The binder covers one side of a long helical stretch of its target, a zinc finger GRF-type domain-containing protein from Brassiceae. This surface is a stripe of nonpolar side chains with charged and polar borders, and the binder, a 64-residue miniprotein, lays two helices along it.

Target sequence: MDPAEEKRNSKRQIDYNNMLGFMADSEYGIPRKCPCGGRIIDEVRRKDEYDTHPGKRFFTCINHEADGFHYRQPWVIGVQEEIERLTKRVVEAEDVMREMSKVTKQIETLEVQILSGQVADLEKVCFE

Starting binder sequence: SRRRRQRRQAYQLLPSAAVLMRALGRFLRSSGGDDDDDDDRAMAARVARVVGRALRLAARVLSQ

In silico complex, binder last:
């Protein structure tokens, strides 16, 4: 196998896996990686580099400068979305635990009733 | 009668288990991402244990 073709195939697989991770992460909140595979960093824009929006803070792909296919989001929006994601997850975990408590109580009630009946049956046989 | 009441309560375990599984499904769909895997796995294991207890108990009572 041509070594150059092997390297190209490995890169395509890595790119595909990175895109799958980004899609899974992008539902809500701050993704861990850009679709290109680059790390997401906490960027503060330099005043002299941006004449109309100085000092803005972003979550940004380390490779963002090249072409527009890179993740970049204002820091406040990313934090807000992550907090909303975590809040929703807490609420839904509480719902699961509440339903589990209800089902557990139903199980225990039925088990006690079955055992009570067994004791009564044994008493009838043993004490007559 | 005691047998009729036990069968009625066993029948009620079936929709109760389904409600619990639906609630877990909503929770797992909203969590997304790898950083929650251990907590999600622990919750799923706890739910599976409770559902299994409910279904086995219902089957035992209703097959009599």
């Amino acid at each position: 196998m041509d070594p150059a073709e092997e390297k190209r195939n490995s890169k395509r697989q890595i790119d595909y896996n990175n895109m799958l991770g980004f899609m899974a992460d992008s539902e809500y909140g701050i993704p861990r990686k850009c679709p290109c595979g680059g790390r997401i960093i906490d960027e503060v824009r330099r005043k002299d580099e941006y004449d109309t929006h100085p000092g803005k803070r972003f979550f940004t792909c380390i490779n963002h400068e090249a072409d527009g296919f890179h993740y970049r989001q204002p820091w406040v929006i990313g934090v807000q979305e992550e907090i909303e994601r975590l809040t929703k997850r807490v609420v839904e975990a509480e719902d699961v635990m509440r339903e589990m408590s209800k089902v557990t109580k139903q199980i225990e009630t039925l088990e006690v009733q079955i055992l009570s009946g067994q004791v009564a049956d044994l008493e009838k046989v043993c004490f007559e | 009668s005691r047998r009729r009441r036990q069968r009625r309560q066993a029948y009620q375990l079936l929709p109760s288990a389904a409600v619990l599984m639906r609630a877990l499904g909503r929770f797992l769909r909203s969590s997304g991402g790898d950083d929650d895997d251990d907590d999600d796995r622990a919750m799923a294991a706890r739910v599976a244990r409770v559902v299994g207890r409910a279904l086995r108990l219902a089957a035992r009572v209703l097959s009599q």

Nothing here is measured: the structures are predicted, and each effect on binding reflects a model's assessment of the interface. Every mutation is made in the binder, and each mutant is compared with the parent sequence, the best design up to that point.

## Mutant 1

Q: What happens when L13->I in helix 1 is combined with M43->I in helix 2?

A: The pair is predicted to destabilize the complex severely. In the parent sequence, L13 rests against target Q106 and I107, and M43 against target V96 and M97. The mutant cannot be placed reliably on the target, so there are no new contacts to show which mutation matters more.

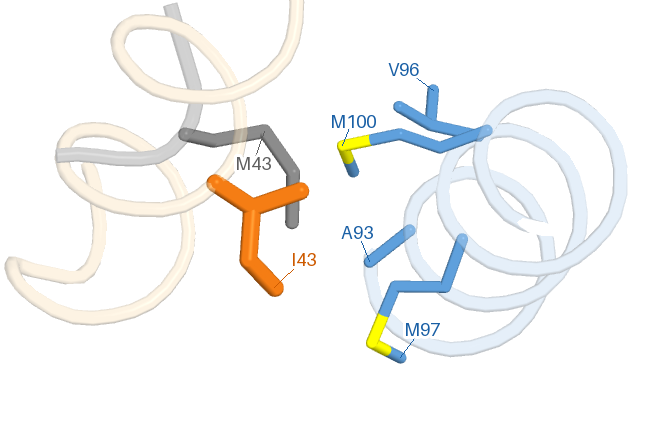
M43->I overlaid on the parent pose near target A93, V96, M97 and M100, with the old side chain gray, the new one orange and target residues blue. Only one of the repeated predictions is pictured each time, with dashes for its possible hydrogen bonds; the description keeps to bonds found in a majority of the models.

## Mutant 2

Q: What does L13->I do alone?

A: It is predicted to weaken binding. Isoleucine still meets target Q106 and I107, but binder S16 moves its hydrogen bond from target Q106 to E99, A23 leaves target V96, and R2 loses its hydrogen bond to the target backbone. Branching closer to the main chain may nudge the helix. The milder loss suggests that M43->I adds to the damage in mutant 1.

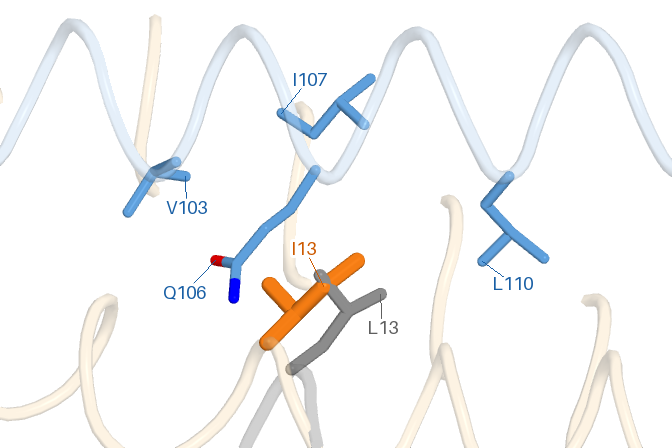
L13->I beside target V103, Q106, I107 and L110.

## Mutant 3

Q: How does the binder fare with S30->Y at the end of helix 1 and G33->Y in the loop?

A: Predicted binding is far weaker. S30 originally touches target K88 and hydrogen-bonds to target E92, while G33 has no consistent partner. No dependable arrangement emerges for the mutant. Two large rings might crowd the turn, or the loop might need glycine's flexibility.

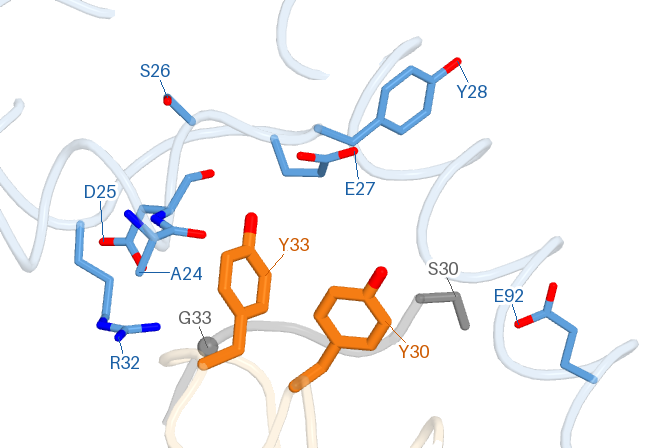
S30->Y and G33->Y overlaid on the parent pose, with target residues including Y28, R32 and E92.

## Mutant 4

Q: What follows from Q6->L, near the start of helix 1?

A: The model predicts a strongly destabilized complex. Q6 lies against target L110 and I114, yet leucine keeps no lasting contact despite being nonpolar. The binder shifts, losing hydrogen bonds to target G117 and Q106. Glutamine's reach or polar tip may help position this end of the helix.

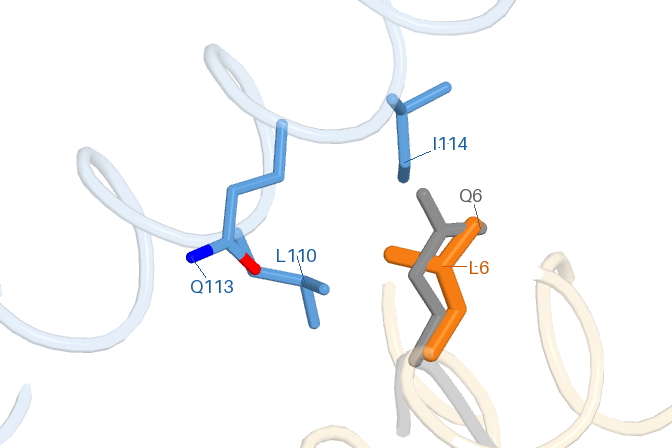
Q6->L near target L110, Q113 and I114, with the parent binder overlaid on the new pose.

## Mutant 5

Q: What is the effect of L20->S together with F27->I, both in helix 1?

A: They are predicted to weaken binding greatly. L20 normally covers target E99, M100 and V103, and F27 spans target R89, E92, A93 and V96. The mutant's position is uncertain. Both mutations remove nonpolar surface from the interface, a plausible cause, though their effects cannot be separated.

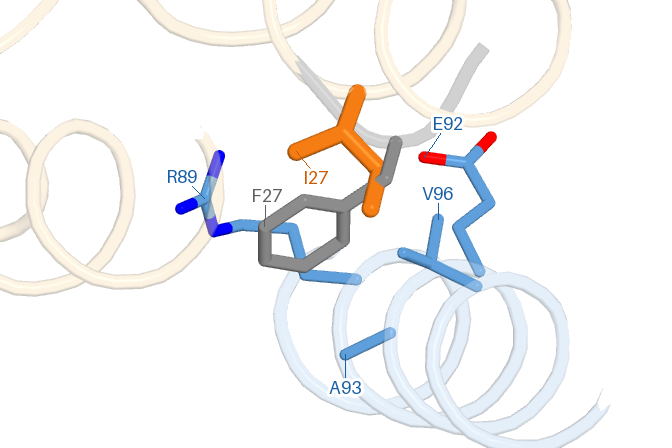
F27->I with target R89, E92, A93 and V96.

## Mutant 6

Q: Suppose each helix gains a valine, through A10->V and M43->V. What results?

A: The complex is expected to be much less stable. A10 only grazes target L110, and V10 finds no regular partner. Position 43 leaves target V96 and M97 for W75, V79 and Q80 as the binder adopts a different placement. Valine's modest helix propensity, or its shorter reach than methionine, could contribute.

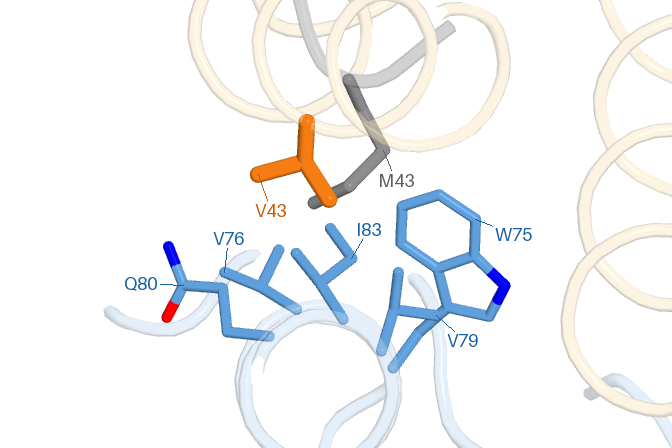
M43->V near target W75, V79 and Q80, with the parent binder overlaid on the new pose.

## Mutant 7

Q: How do L20->F in helix 1 and D40->K in helix 2 affect binding?

A: Together they are predicted to weaken it sharply. Phenylalanine keeps leucine's partners, target E99, M100 and V103, although binder V47 loses touch with M100. Lysine gives up the salt bridge from D40 to target R89. Either repulsion between positive charges or crowding by the ring could be responsible.

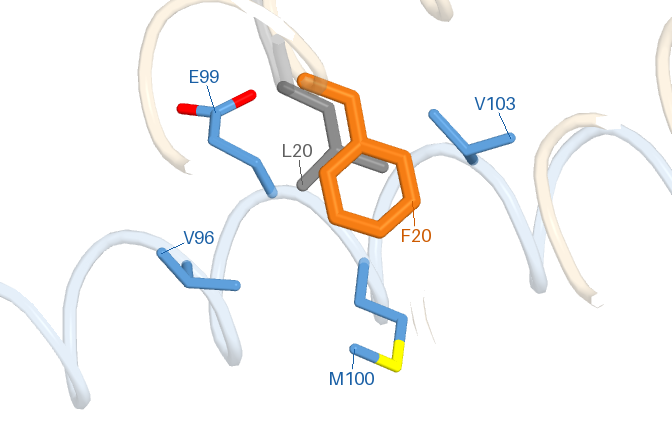
L20->F among target V96, E99, M100 and V103.

## Mutant 8

Q: What about L20->M by itself?

A: This mutation is predicted to destabilize the complex greatly. Leucine's contacts with target E99, M100 and V103 give way to a model with no trustworthy placement. Methionine is also nonpolar, so the site may depend on leucine's branched, less flexible shape.

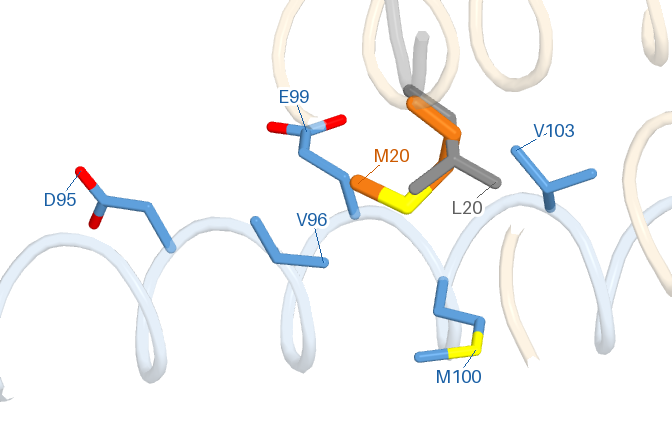
L20->M overlaid on the parent pose near target V96, E99, M100 and V103.

## Mutant 9

Q: What does R2->Y do at the binder's N-terminal tip?

A: Predicted binding is essentially unchanged, and the parent sequence is retained. Tyrosine still touches target G117 but lacks arginine's hydrogen bond to that backbone and its salt bridge with target D121. Elsewhere, L13 leaves target I107 and R26 gains a salt bridge with target E92. The polar links at the tip seem dispensable, or else are compensated.

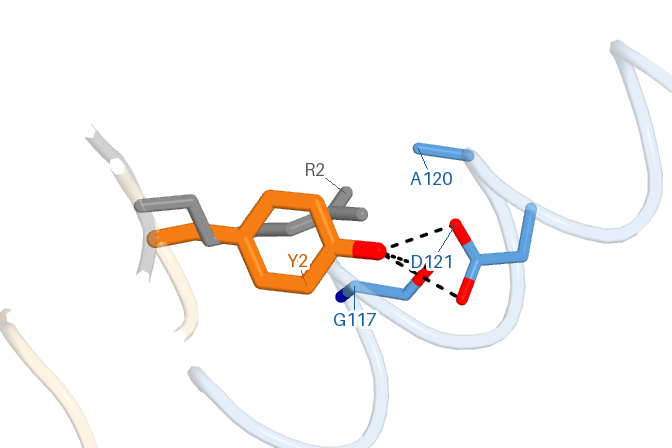
R2->Y beside target G117, A120 and D121.

## Mutant 10

Q: What comes of pairing V50->I with L57->V in helix 2?

A: The pair is predicted to strengthen binding, and both mutations enter the parent sequence. I50 brings an extra carbon to the same target residues, M100 and V103. Position 57 keeps target L110 and trades I107 for E111. Farther off, R26 pairs with target E92 and the F27 backbone hydrogen-bonds to target R89, while S31 loses target R89 and D34 loses target R32. The helix may sit more snugly, but neither mutation can be credited alone.

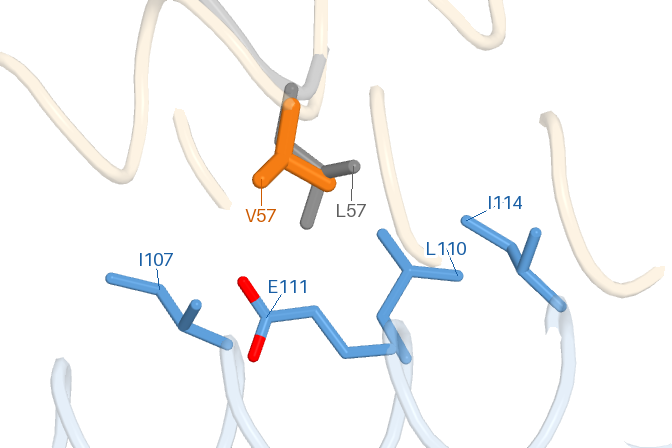
L57->V with target I107, L110, E111 and I114.

## Mutant 11

Q: How does this new parent sequence respond to F27->Y?

A: The complex is predicted to lose stability. The ring leaves target R89, E92, A93 and V96 for target R57 and W75, and the displaced binder loses the salt bridge from R26 to target E92. The original site may have no suitable room or partner for the added hydroxyl.

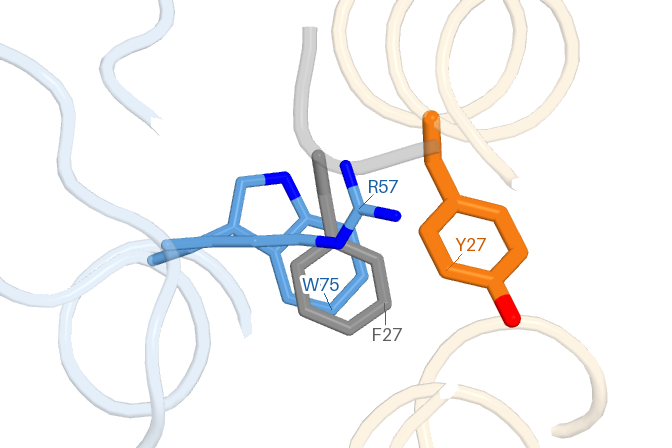
F27->Y near target R57 and W75, with the parent binder overlaid on the new pose.

## Mutant 12

Q: And if F27->Y is accompanied by R53->L in helix 2?

A: Binding is predicted to be much weaker than for the parent sequence. Y27 again lies by target R57 and W75 in a shifted pose. R53 ordinarily leans on target I107 and forms a salt bridge with target E111, whereas L53 meets target V90. Since tyrosine alone costs less, the arginine probably helps hold the helices in register.

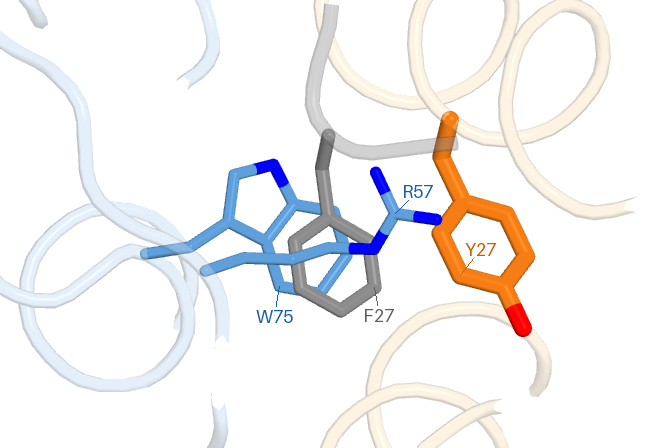
F27->Y in the double mutant near target R57 and W75, with the parent binder overlaid on the new pose.

## Mutant 13

Q: What do A23->L and F27->M, one helical turn apart, do together?

A: They are predicted to destabilize the complex. A23 faces target V96, but the larger leucine reaches the acidic border at target D95 and E99. M27 retains target E92, A93 and V96 but loses R89, as does binder S30. New contacts from M43 to target M97 and M100 apparently fail to make up the difference.

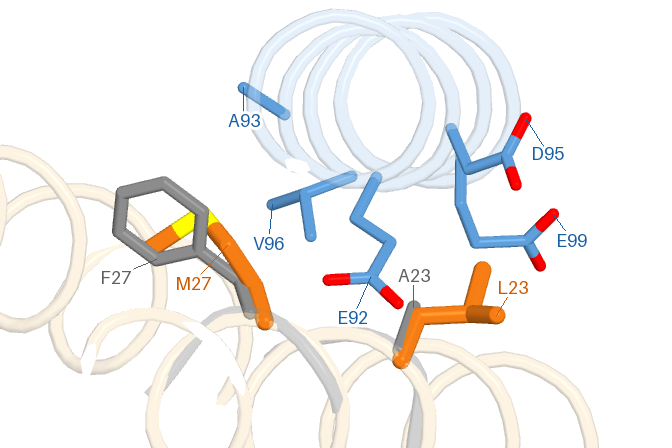
A23->L and F27->M near target E92, A93, D95, V96 and E99, with the parent binder overlaid on the new pose.

## Mutant 14

Q: What is the result of A17->N with F27->W, both in helix 1?

A: Computed binding weakens drastically. A17 just brushes target V103 in the parent sequence, and F27 sits between target R89 and V96. The mutant has no well-defined position. Tryptophan may fit that site poorly, and asparagine tends to disfavor helices, but both explanations are conjecture.

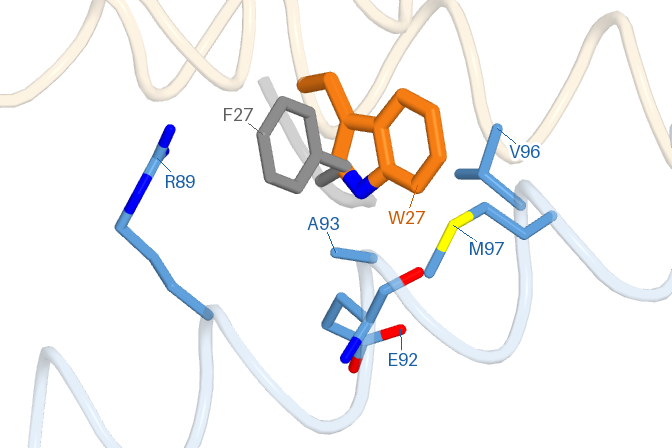
F27->W overlaid on the parent pose near target R89, E92, A93, V96 and M97.

## Mutant 15

Q: How does V19->L in helix 1 combine with M43->Q in helix 2?

A: A large destabilization is predicted. Beforehand, V19 touches target E99 and M43 lies on target A93 and V96; afterward, the binder cannot be located with confidence. A polar amide on the nonpolar stripe is a plausible liability, though the leucine may also contribute.

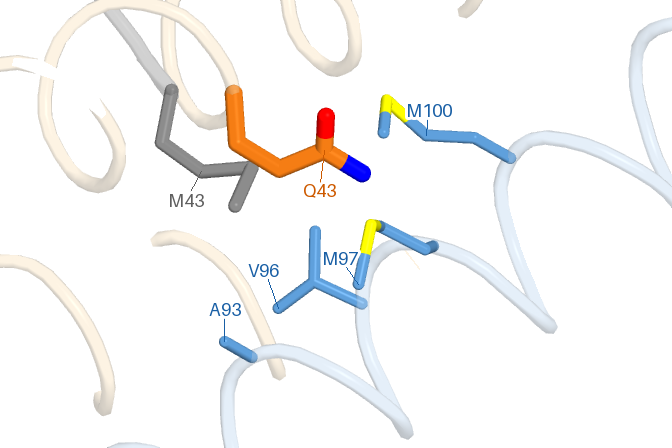
M43->Q overlaid on the parent pose near target A93, V96, M97 and M100.

## Mutant 16

Q: What does S30->T do at the end of helix 1?

A: It is predicted to stabilize the complex and joins the parent sequence. Threonine preserves serine's backbone hydrogen bond to target R85, along with its hydrogen bond and packing with target R89, and adds contact with target K88. The extra methyl probably supplies nonpolar surface without sacrificing the hydroxyl.

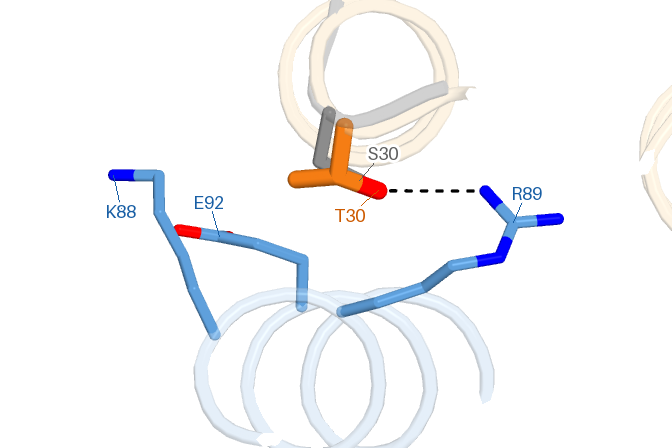
S30->T beside target K88, R89 and E92.

## Mutant 17

Q: What does V19->I do in the middle of helix 1?

A: It is predicted to weaken binding severely. Valine contacts target E99, but isoleucine ends up against target I30 and E82 as the binder moves, breaking hydrogen bonds to target Q106 and Q113. The contacts do not explain why one added carbon has so large an effect.

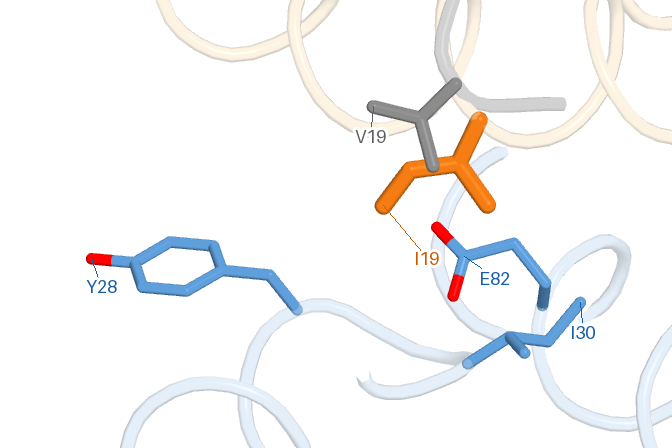
V19->I near target Y28, I30 and E82, with the parent binder overlaid on the new pose.

## The resulting design

The best design carries S30->T, V50->I and L57->V. Its interface is modelled with confidence, and it is predicted to bind much more strongly than the starting binder.

Final binder sequence: SRRRRQRRQAYQLLPSAAVLMRALGRFLRTSGGDDDDDDDRAMAARVARIVGRALRVAARVLSQ

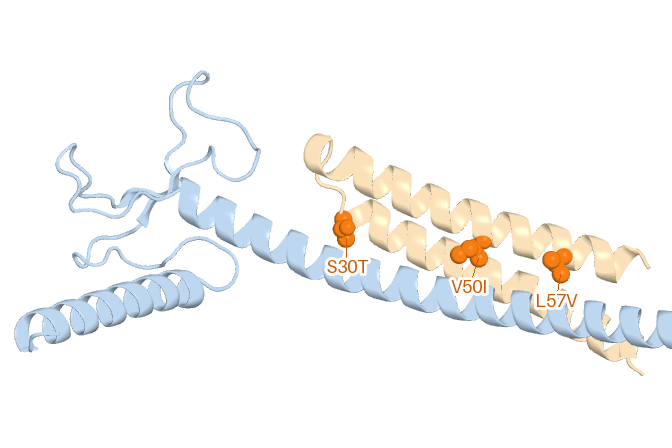
The whole final complex, with the target pale blue, the binder pale orange and side chains that differ from the start as orange spheres.

The predictions favor closely fitted nonpolar side chains along the target stripe of A93, V96, M100, V103, I107 and L110. On binder helix 1, single mutations support leucine at 13 and 20 and phenylalanine at 27, with valine at 19 on the border. On helix 2, the preferred combination is isoleucine at 50 with valine at 57. Methionine at 43 also appears worth keeping, although it is only ever replaced alongside another mutation.

Around that core, the models favor polar residues suited to their neighbors: glutamine at 6, threonine at 30 beside target K88 and R89, and arginine at 53 opposite target E111. Binder D36 and D40 complement the target's basic patch at R85 and R89, while position 2 accepts either arginine or tyrosine.

The predictions argue against assuming that a similar side chain is a safe substitute, since L13->I, V19->I, L20->M and F27->Y each weaken modelled binding. Less directly, the double mutants caution against polar residues in the core, large rings at the turn and a positive charge facing target R89.